The binder covered a largely hydrophobic surface of a DUF6626 family protein from Rhizobium sp. SG_E_25_P2, formed mainly by helices rich in leucine and alanine. All structures were modelled and all effects on binding were computed from them; nothing was measured.

Target sequence: MNVSEIYQAMRSLGLASSQVQFSTVWLGRSPRYYSQLVATGRQPSVGALLGLANRLGRIAPSLRPNSGHAMLDLKLALDRHCERRELLAVRRHSSHALAPVAGSEGR

Starting minibinder, 72 residues: MSEEERESRRIVAILILGFEIFKTIVKQNPGDPEVRRAVRRAARWVRRAYERGGKGSEEIAEIYKAFEALLQ

A model of the two together, with the target as the first chain:
């Protein structure tokens, strides 16, 4: 997934409101970071991507899977899951990446 | 579709996006121990999410298994 595909997914999920907000809040970088990456054809640093993935995990506090019984059934079904695995080619990340947004480096 | 189902689908979509980001990072940085540790942390959060119960647990269980596959 490239950075523009990530940004568009973030927009469609209602998580990113602008390129500036995506750069600062989600990537923890300067306000122009995203637009500069697109303009130069570069991808985000590993640190920026890890921070983004961590923030996604932190901001989804209402994660509520079905009961434990339903989860067991799904686990067994996933053992034969080729189509579902292809459909689930995306996912998410860990905590604390969002903690110091106020201290993010803009420049 | 209920409001609870809509929220569950949004949460699943967020988790799917997170998985794609981690998959991208792993492919670009094979064998990086910092990346591997970050994937482990994410897998634990996905596991905690599925332990809470609710709509969308089947997709969340698939996402958890996909995270474990990245650690292989």
């Amino acid at each position: 997934m490239n950075v523009s595909e990530i940004y568009q997914a973030m927009r469609s999920l209602g998580l990113a409101s602008s390129q500036v907000q995506f750069s600062t809040v989600w990537l923890g970088r300067s306000p122009r970071y995203y637009s500069q990456l697109v303009a130069t054809g570069r991808q985000p640093s590993v640190g920026a991507l890890l921070g983004l993935a961590n923030r996604l995990g932190r901001i989804a506090p209402s994660l509520r899977p079905n009961s434990g019984h339903a989860m067991l059934d799904l686990k067994l079904a996933l053992d034969r899951h080729c189509e579902r695995r292809e459909l689930l080619a995306v996912r998410r990340h860990s905590s604390h990446a969002l903690a110091p947004v106020a201290g993010s480096e803009g420049r | 579709m209920s409001e609870e189902e809509r929220e569950s689908r949004r949460i699943v979509a967020i988790l799917i996006l997170g998985f794609e980001i981690f998959k991208t990072i792993v492919k670009q940085n094979p064998g990086d121990p910092e990346v591997r540790r970050a994937v482990r942390r994410a897998a634990r959060w996905v596991r905690r999410a599925y332990e809470r119960g609710g709509k969308g647990s089947e997709e969340i269980a698939e996402i958890y298994k996909a995270f474990e596959a990245l650690l292989q």

The binder's first helix supplied most contacts, setting I14, L17, I21, F22 and I25 against nonpolar target side chains. Binder R10 and T24 hydrogen-bonded to the backbone of target L13 and M1, respectively. Each variant was compared with its parent, the best design at that point.

Mutating W to L at position 45 left the score essentially unchanged, and the parent was retained. On the binder's second helix, the indole had rested against target N54 and G57. Leucine only grazed G57 in a different pose, suggesting that the ring was dispensable.

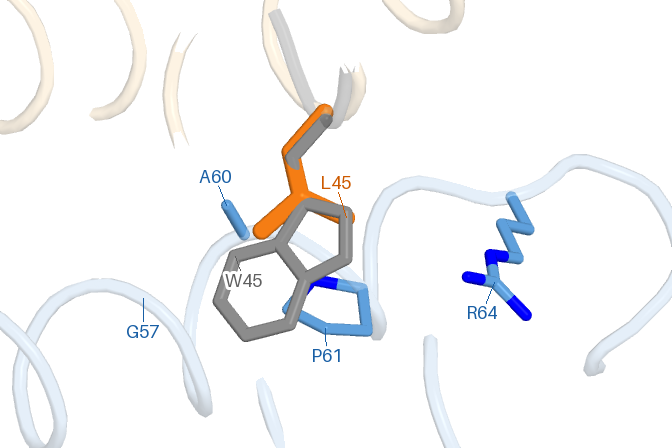
W (gray) to L (orange) at position 45, with target G57, A60 and R64 in blue. Only one of the repeated predictions is pictured each time, with dashes for its possible hydrogen bonds; the text follows the consensus of the predictions, so the two can differ.

F to D at position 22 was predicted to impair binding and was discarded. Phenylalanine had covered target L50 and A53, whereas the variant could not be placed reliably. A carboxylate was probably costly to bury against these nonpolar residues.

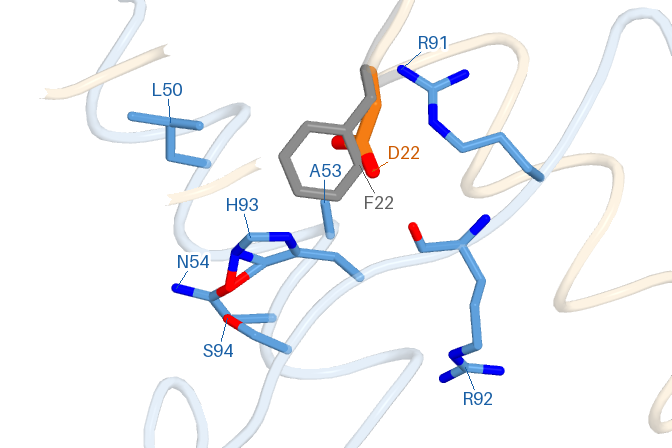
F to D at position 22, overlaid on the parent's pose beside target L50 and A53.

A variant combining V to I at position 46, S to D at position 57 and E to D at position 62 scored below the parent. Of the replaced residues, only E62 had consistently touched the target, at L88. No dependable pose emerged, leaving the cause unresolved.

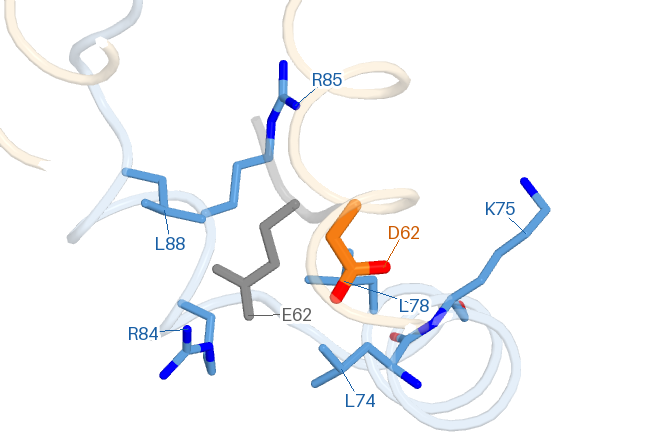
E to D at position 62, overlaid on the parent's pose near target R85 and L88.

Together, G to L at position 18, F to Y at position 22 and F to Y at position 67 were predicted to improve binding greatly, and all were carried forward. Glycine had scarcely reached target L56; in the shifted pose, leucine lay against both A53 and L56, plausibly filling a hydrophobic gap. Binder Y22 kept target A53 but lost L50, and position 67 remained without stable contact. No mutation's contribution was isolated.

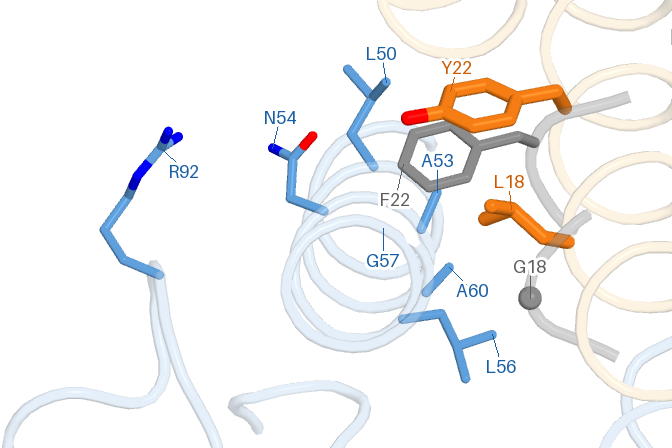
G to L at position 18 and F to Y at position 22, with target L50, A53 and L56.

With I to A at position 25, the design was superior by the score and became the parent. Isoleucine had spanned target L49 and L50, while alanine reached only L49. However, the pose shifted, bringing binder I14 against target L56 and binder Y22 against target L50. The smaller side chain may have let the helix settle more favorably.

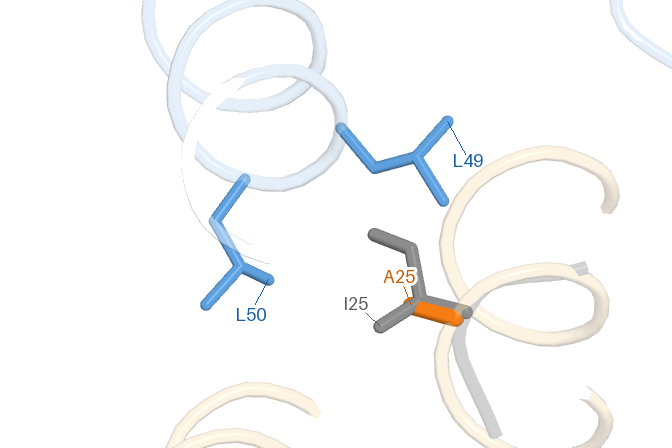
I to A at position 25, beside target L49 and L50.

The combination of S to N at position 8, I to Y at position 16 and L to T at position 17 scored below this parent. Binder L17 had contacted target M1, A9, M10, L13 and L56; in a different pose, threonine retained only L13 and L56. Binder N8 gained target D73, while position 16 stayed unengaged. Reduced hydrophobic coverage by the smaller, more polar threonine was a plausible cause.

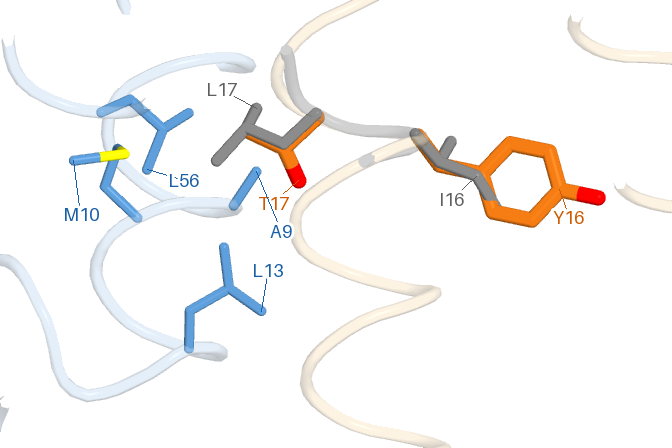
L to T at position 17 and I to Y at position 16, with target A9, M10, L13 and L56.

G to A at position 54 scored about level with the parent and was not adopted. This binder loop position, previously without steady contact, merely brushed target C82 as the pose shifted.

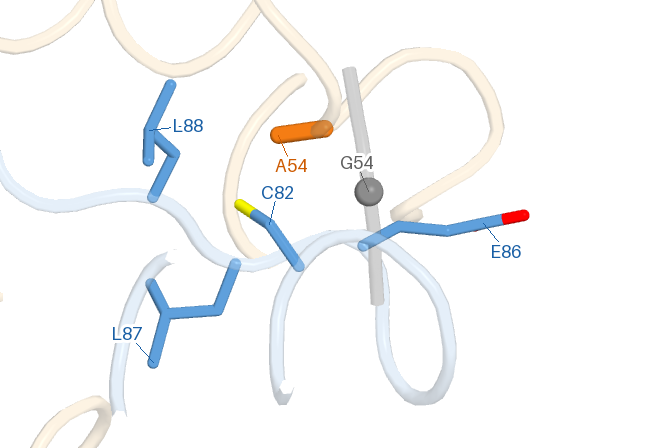
G to A at position 54, near target C82 and E86.

Repeated on this parent, W to L at position 45 again made little difference to the score and was set aside. The pose moved, but neither side chain engaged the target consistently.

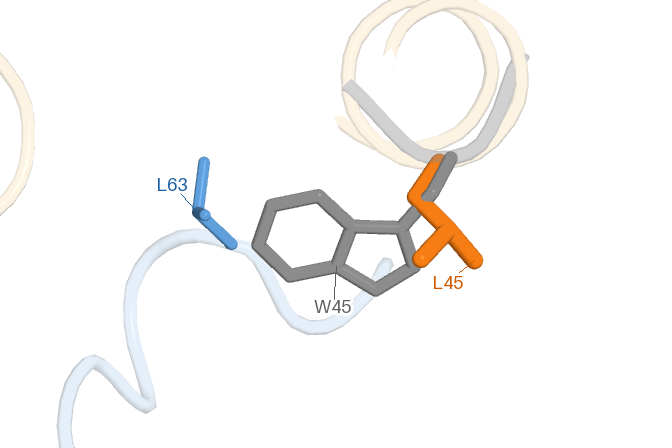
W to L at position 45, with target L63.

A variant carrying I to V at position 21, V to A at position 39 and W to L at position 45 scored above the parent and replaced it. Valine preserved isoleucine's contacts with target I6, L49 and L52 and added A53 in a shifted pose, although binder I14 lost target L56. Positions 39 and 45 had no persistent contacts before or after. A closer fit of the compact valine was possible, but indirect effects of the other mutations could not be excluded.

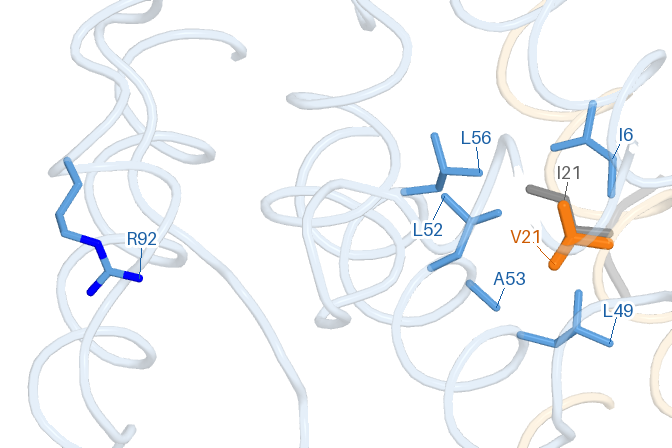
I to V at position 21, among target I6, L49, L52 and A53.

In this background, G to A at position 54 was inferior by the score. Neither residue made steady contact, but the binder shifted and its I14 lost target L13. Since the same mutation had earlier been neutral, its cost appeared indirect and dependent on context.

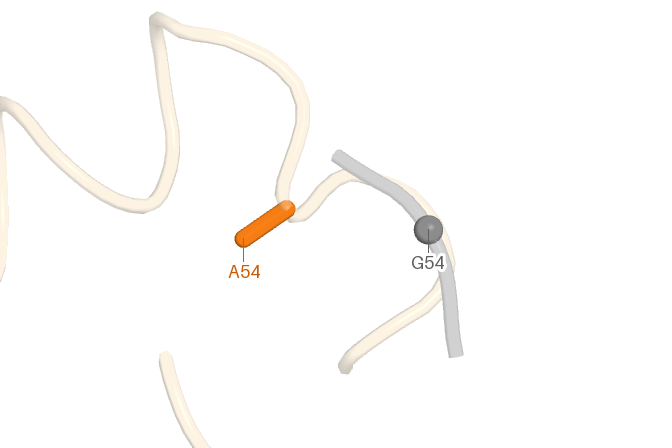
G to A at position 54, with no target residue near enough to show.

E to S at position 7, L to M at position 15 and L to Q at position 18 were jointly predicted to impair binding severely. In the parent, E7 had lain against target L63 and P65, L18 had met target A53, and binder L15 had skimmed target A60. The variant's placement was uncertain. A shortened side chain at position 7 and a polar amide facing nonpolar surface at position 18 could both have contributed.

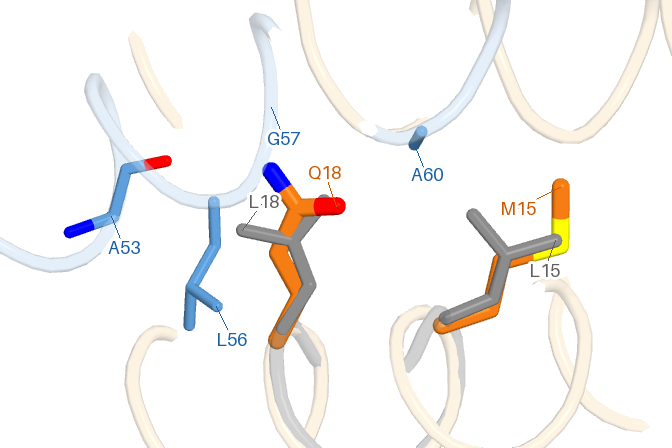
L to Q at position 18 and L to M at position 15, overlaid on the parent's pose near target A53, L56 and A60.

Introducing E to R at position 7, I to T at position 11 and Y to R at position 22 gave a score far below the parent's. Binder E7 and I11 had both leaned on target L63; after a shift, R7 only grazed target L78 and R80, and T11 target A77. Binder R22 still met target A53, and binder L18 gained target L63, apparently too little to offset the lost packing.

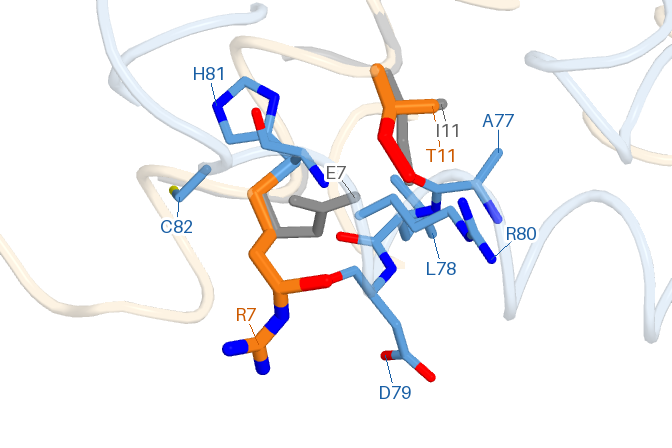
E to R at position 7 and I to T at position 11, near target A77, L78 and R80.

L to H at position 45 was predicted to leave binding much the same, so leucine stayed. Despite a shift in pose, neither residue held a target contact, consistent with this position's earlier tolerance.

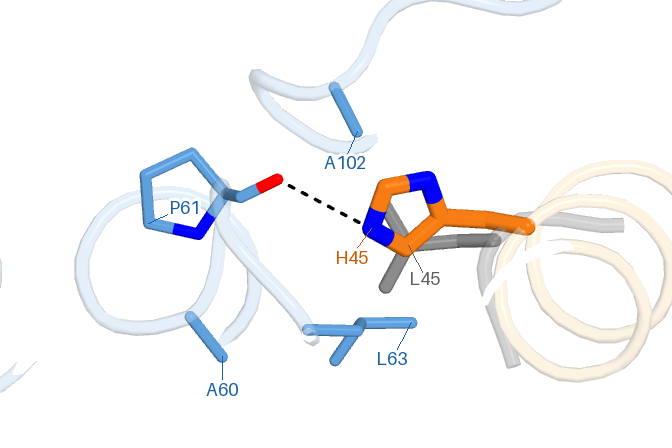
L to H at position 45, with target A60, P61 and L63.

The variant with I to V at position 14, L to I at position 45 and R to L at position 52 was inferior by the score. Binder I14 had nestled among target L13, L15, I59 and L63, whereas valine scarcely reached L13. The pose shifted, and binder R10 lost its hydrogen bond to target L13. With positions 45 and 52 unengaged throughout, the shorter side chain at position 14 seemed the likeliest cause.

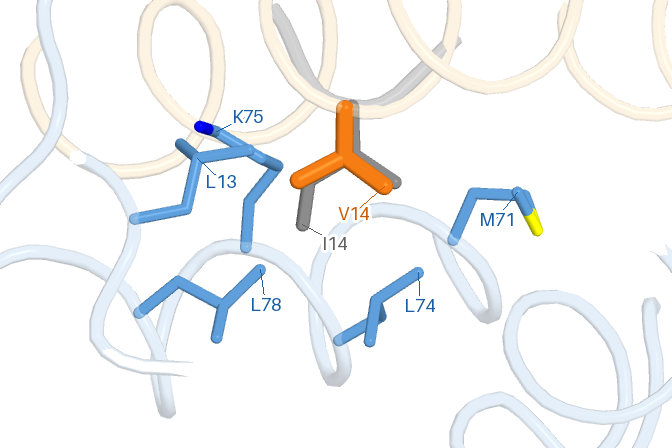
I to V at position 14, with target L13, M71 and L74.

Combining E to D at position 3, V to K at position 35 and A to R at position 38 was predicted to impair binding greatly. Binder E3 had lacked stable contact, V35 had lightly touched target V46 and L50, and A38 had grazed L50. No reliable pose was obtained, perhaps because long cationic side chains crowded this hydrophobic edge.

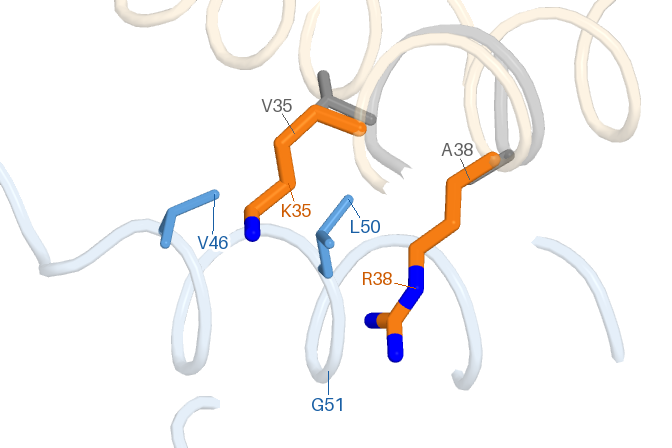
V to K at position 35 and A to R at position 38, overlaid on the parent's pose beside target V46 and L50.

A variant bearing L to Y at position 17, N to Y at position 29 and R to K at position 52 scored far below the parent. Binder L17 had fitted among target A9, M10, L13 and L56, and binder N29 against target V46; R52 had no lasting contact. Tyrosine may have been too bulky for the leucine's site, but without a trustworthy pose this remained conjecture.

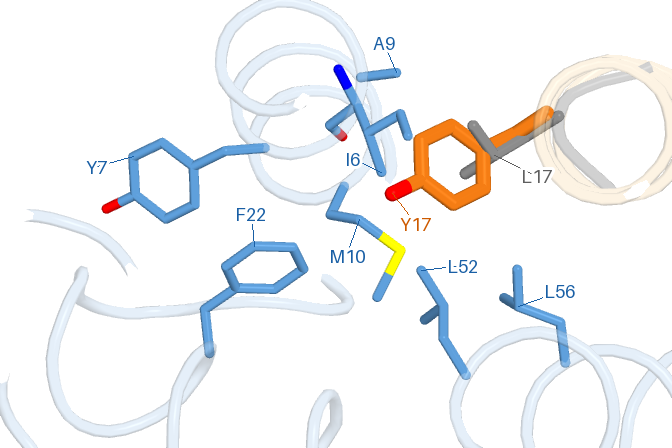
L to Y at position 17, overlaid on the parent's pose among target A9, M10 and L56.

E to Q at position 7, I to L at position 14 and A to Y at position 49 together proved inferior by the score. Glutamine only skimmed target L63 and P65, where glutamate had packed. Binder L14 kept target I59 and L63 but exchanged L13 and L15 for L56 and A60, suggesting that side-chain branching mattered. A new contact between binder Y49 and target R64 apparently did not compensate.

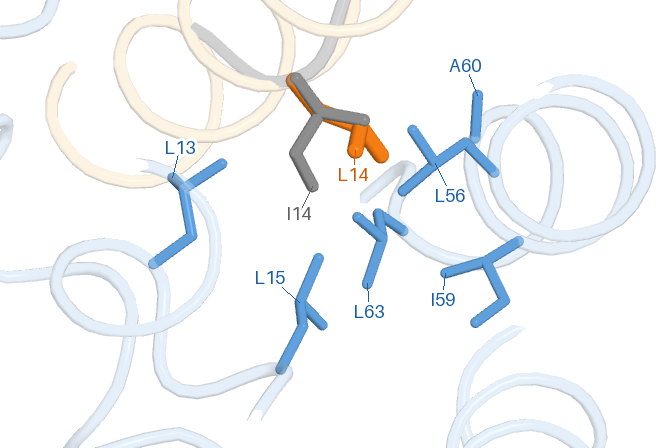
I to L at position 14, with target L13, L15, L56, I59, A60 and L63.

Changing E to D at position 7, L to Q at position 15 and L to F at position 45 was predicted to impair binding. The shorter aspartate lost target P65 and barely reached L63, and binder I14 lost target L13 as the pose shifted. Position 15 still grazed target A60 and position 45 remained unengaged, pointing tentatively to looser packing at positions 7 and 14.

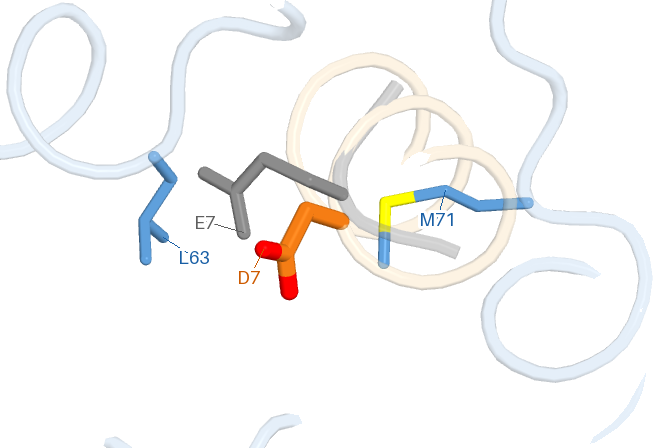
E to D at position 7, near target L63 and M71.

The best design overall scored far above the starting binder and carried the new residues L18, V21, Y22, A25, A39, L45 and Y67. Its interface was predicted with confidence.

Final sequence: MSEEERESRRIVAILILLFEVYKTAVKQNPGDPEVRRAARRAARLVRRAYERGGKGSEEIAEIYKAYEALLQ

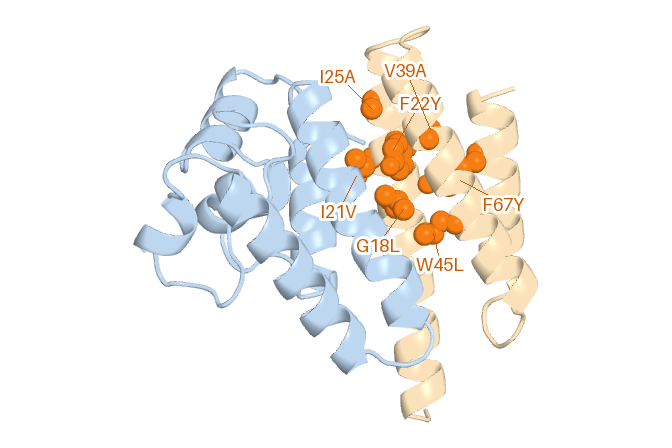
The final complex, with the target pale blue, the binder pale orange and the mutated side chains as orange spheres.

The predictions favored a binder helix with a closely fitted aliphatic face: I14 among target L13, L15, I59 and L63; L17 among target A9, M10, L13 and L56; L18 on target A53; and the smaller V21 and A25 over target L49. Around this core, binder E7 and I11 covered target L63, aromatic Y22 adjoined target A53, and R10 and T24 hydrogen-bonded to the target backbone. Position 45 tolerated varied side chains.

The predictions disfavored aspartate at binder position 22 and, in one background, alanine at position 54. Less certainly, because these mutations came in groups, they argued against replacing E7, reshaping I14 or L17, placing polar residues at positions 11 and 18, or adding positive charge at positions 22, 35 and 38. Overall, they favored nonpolar side chains sized to the space available on this hydrophobic surface.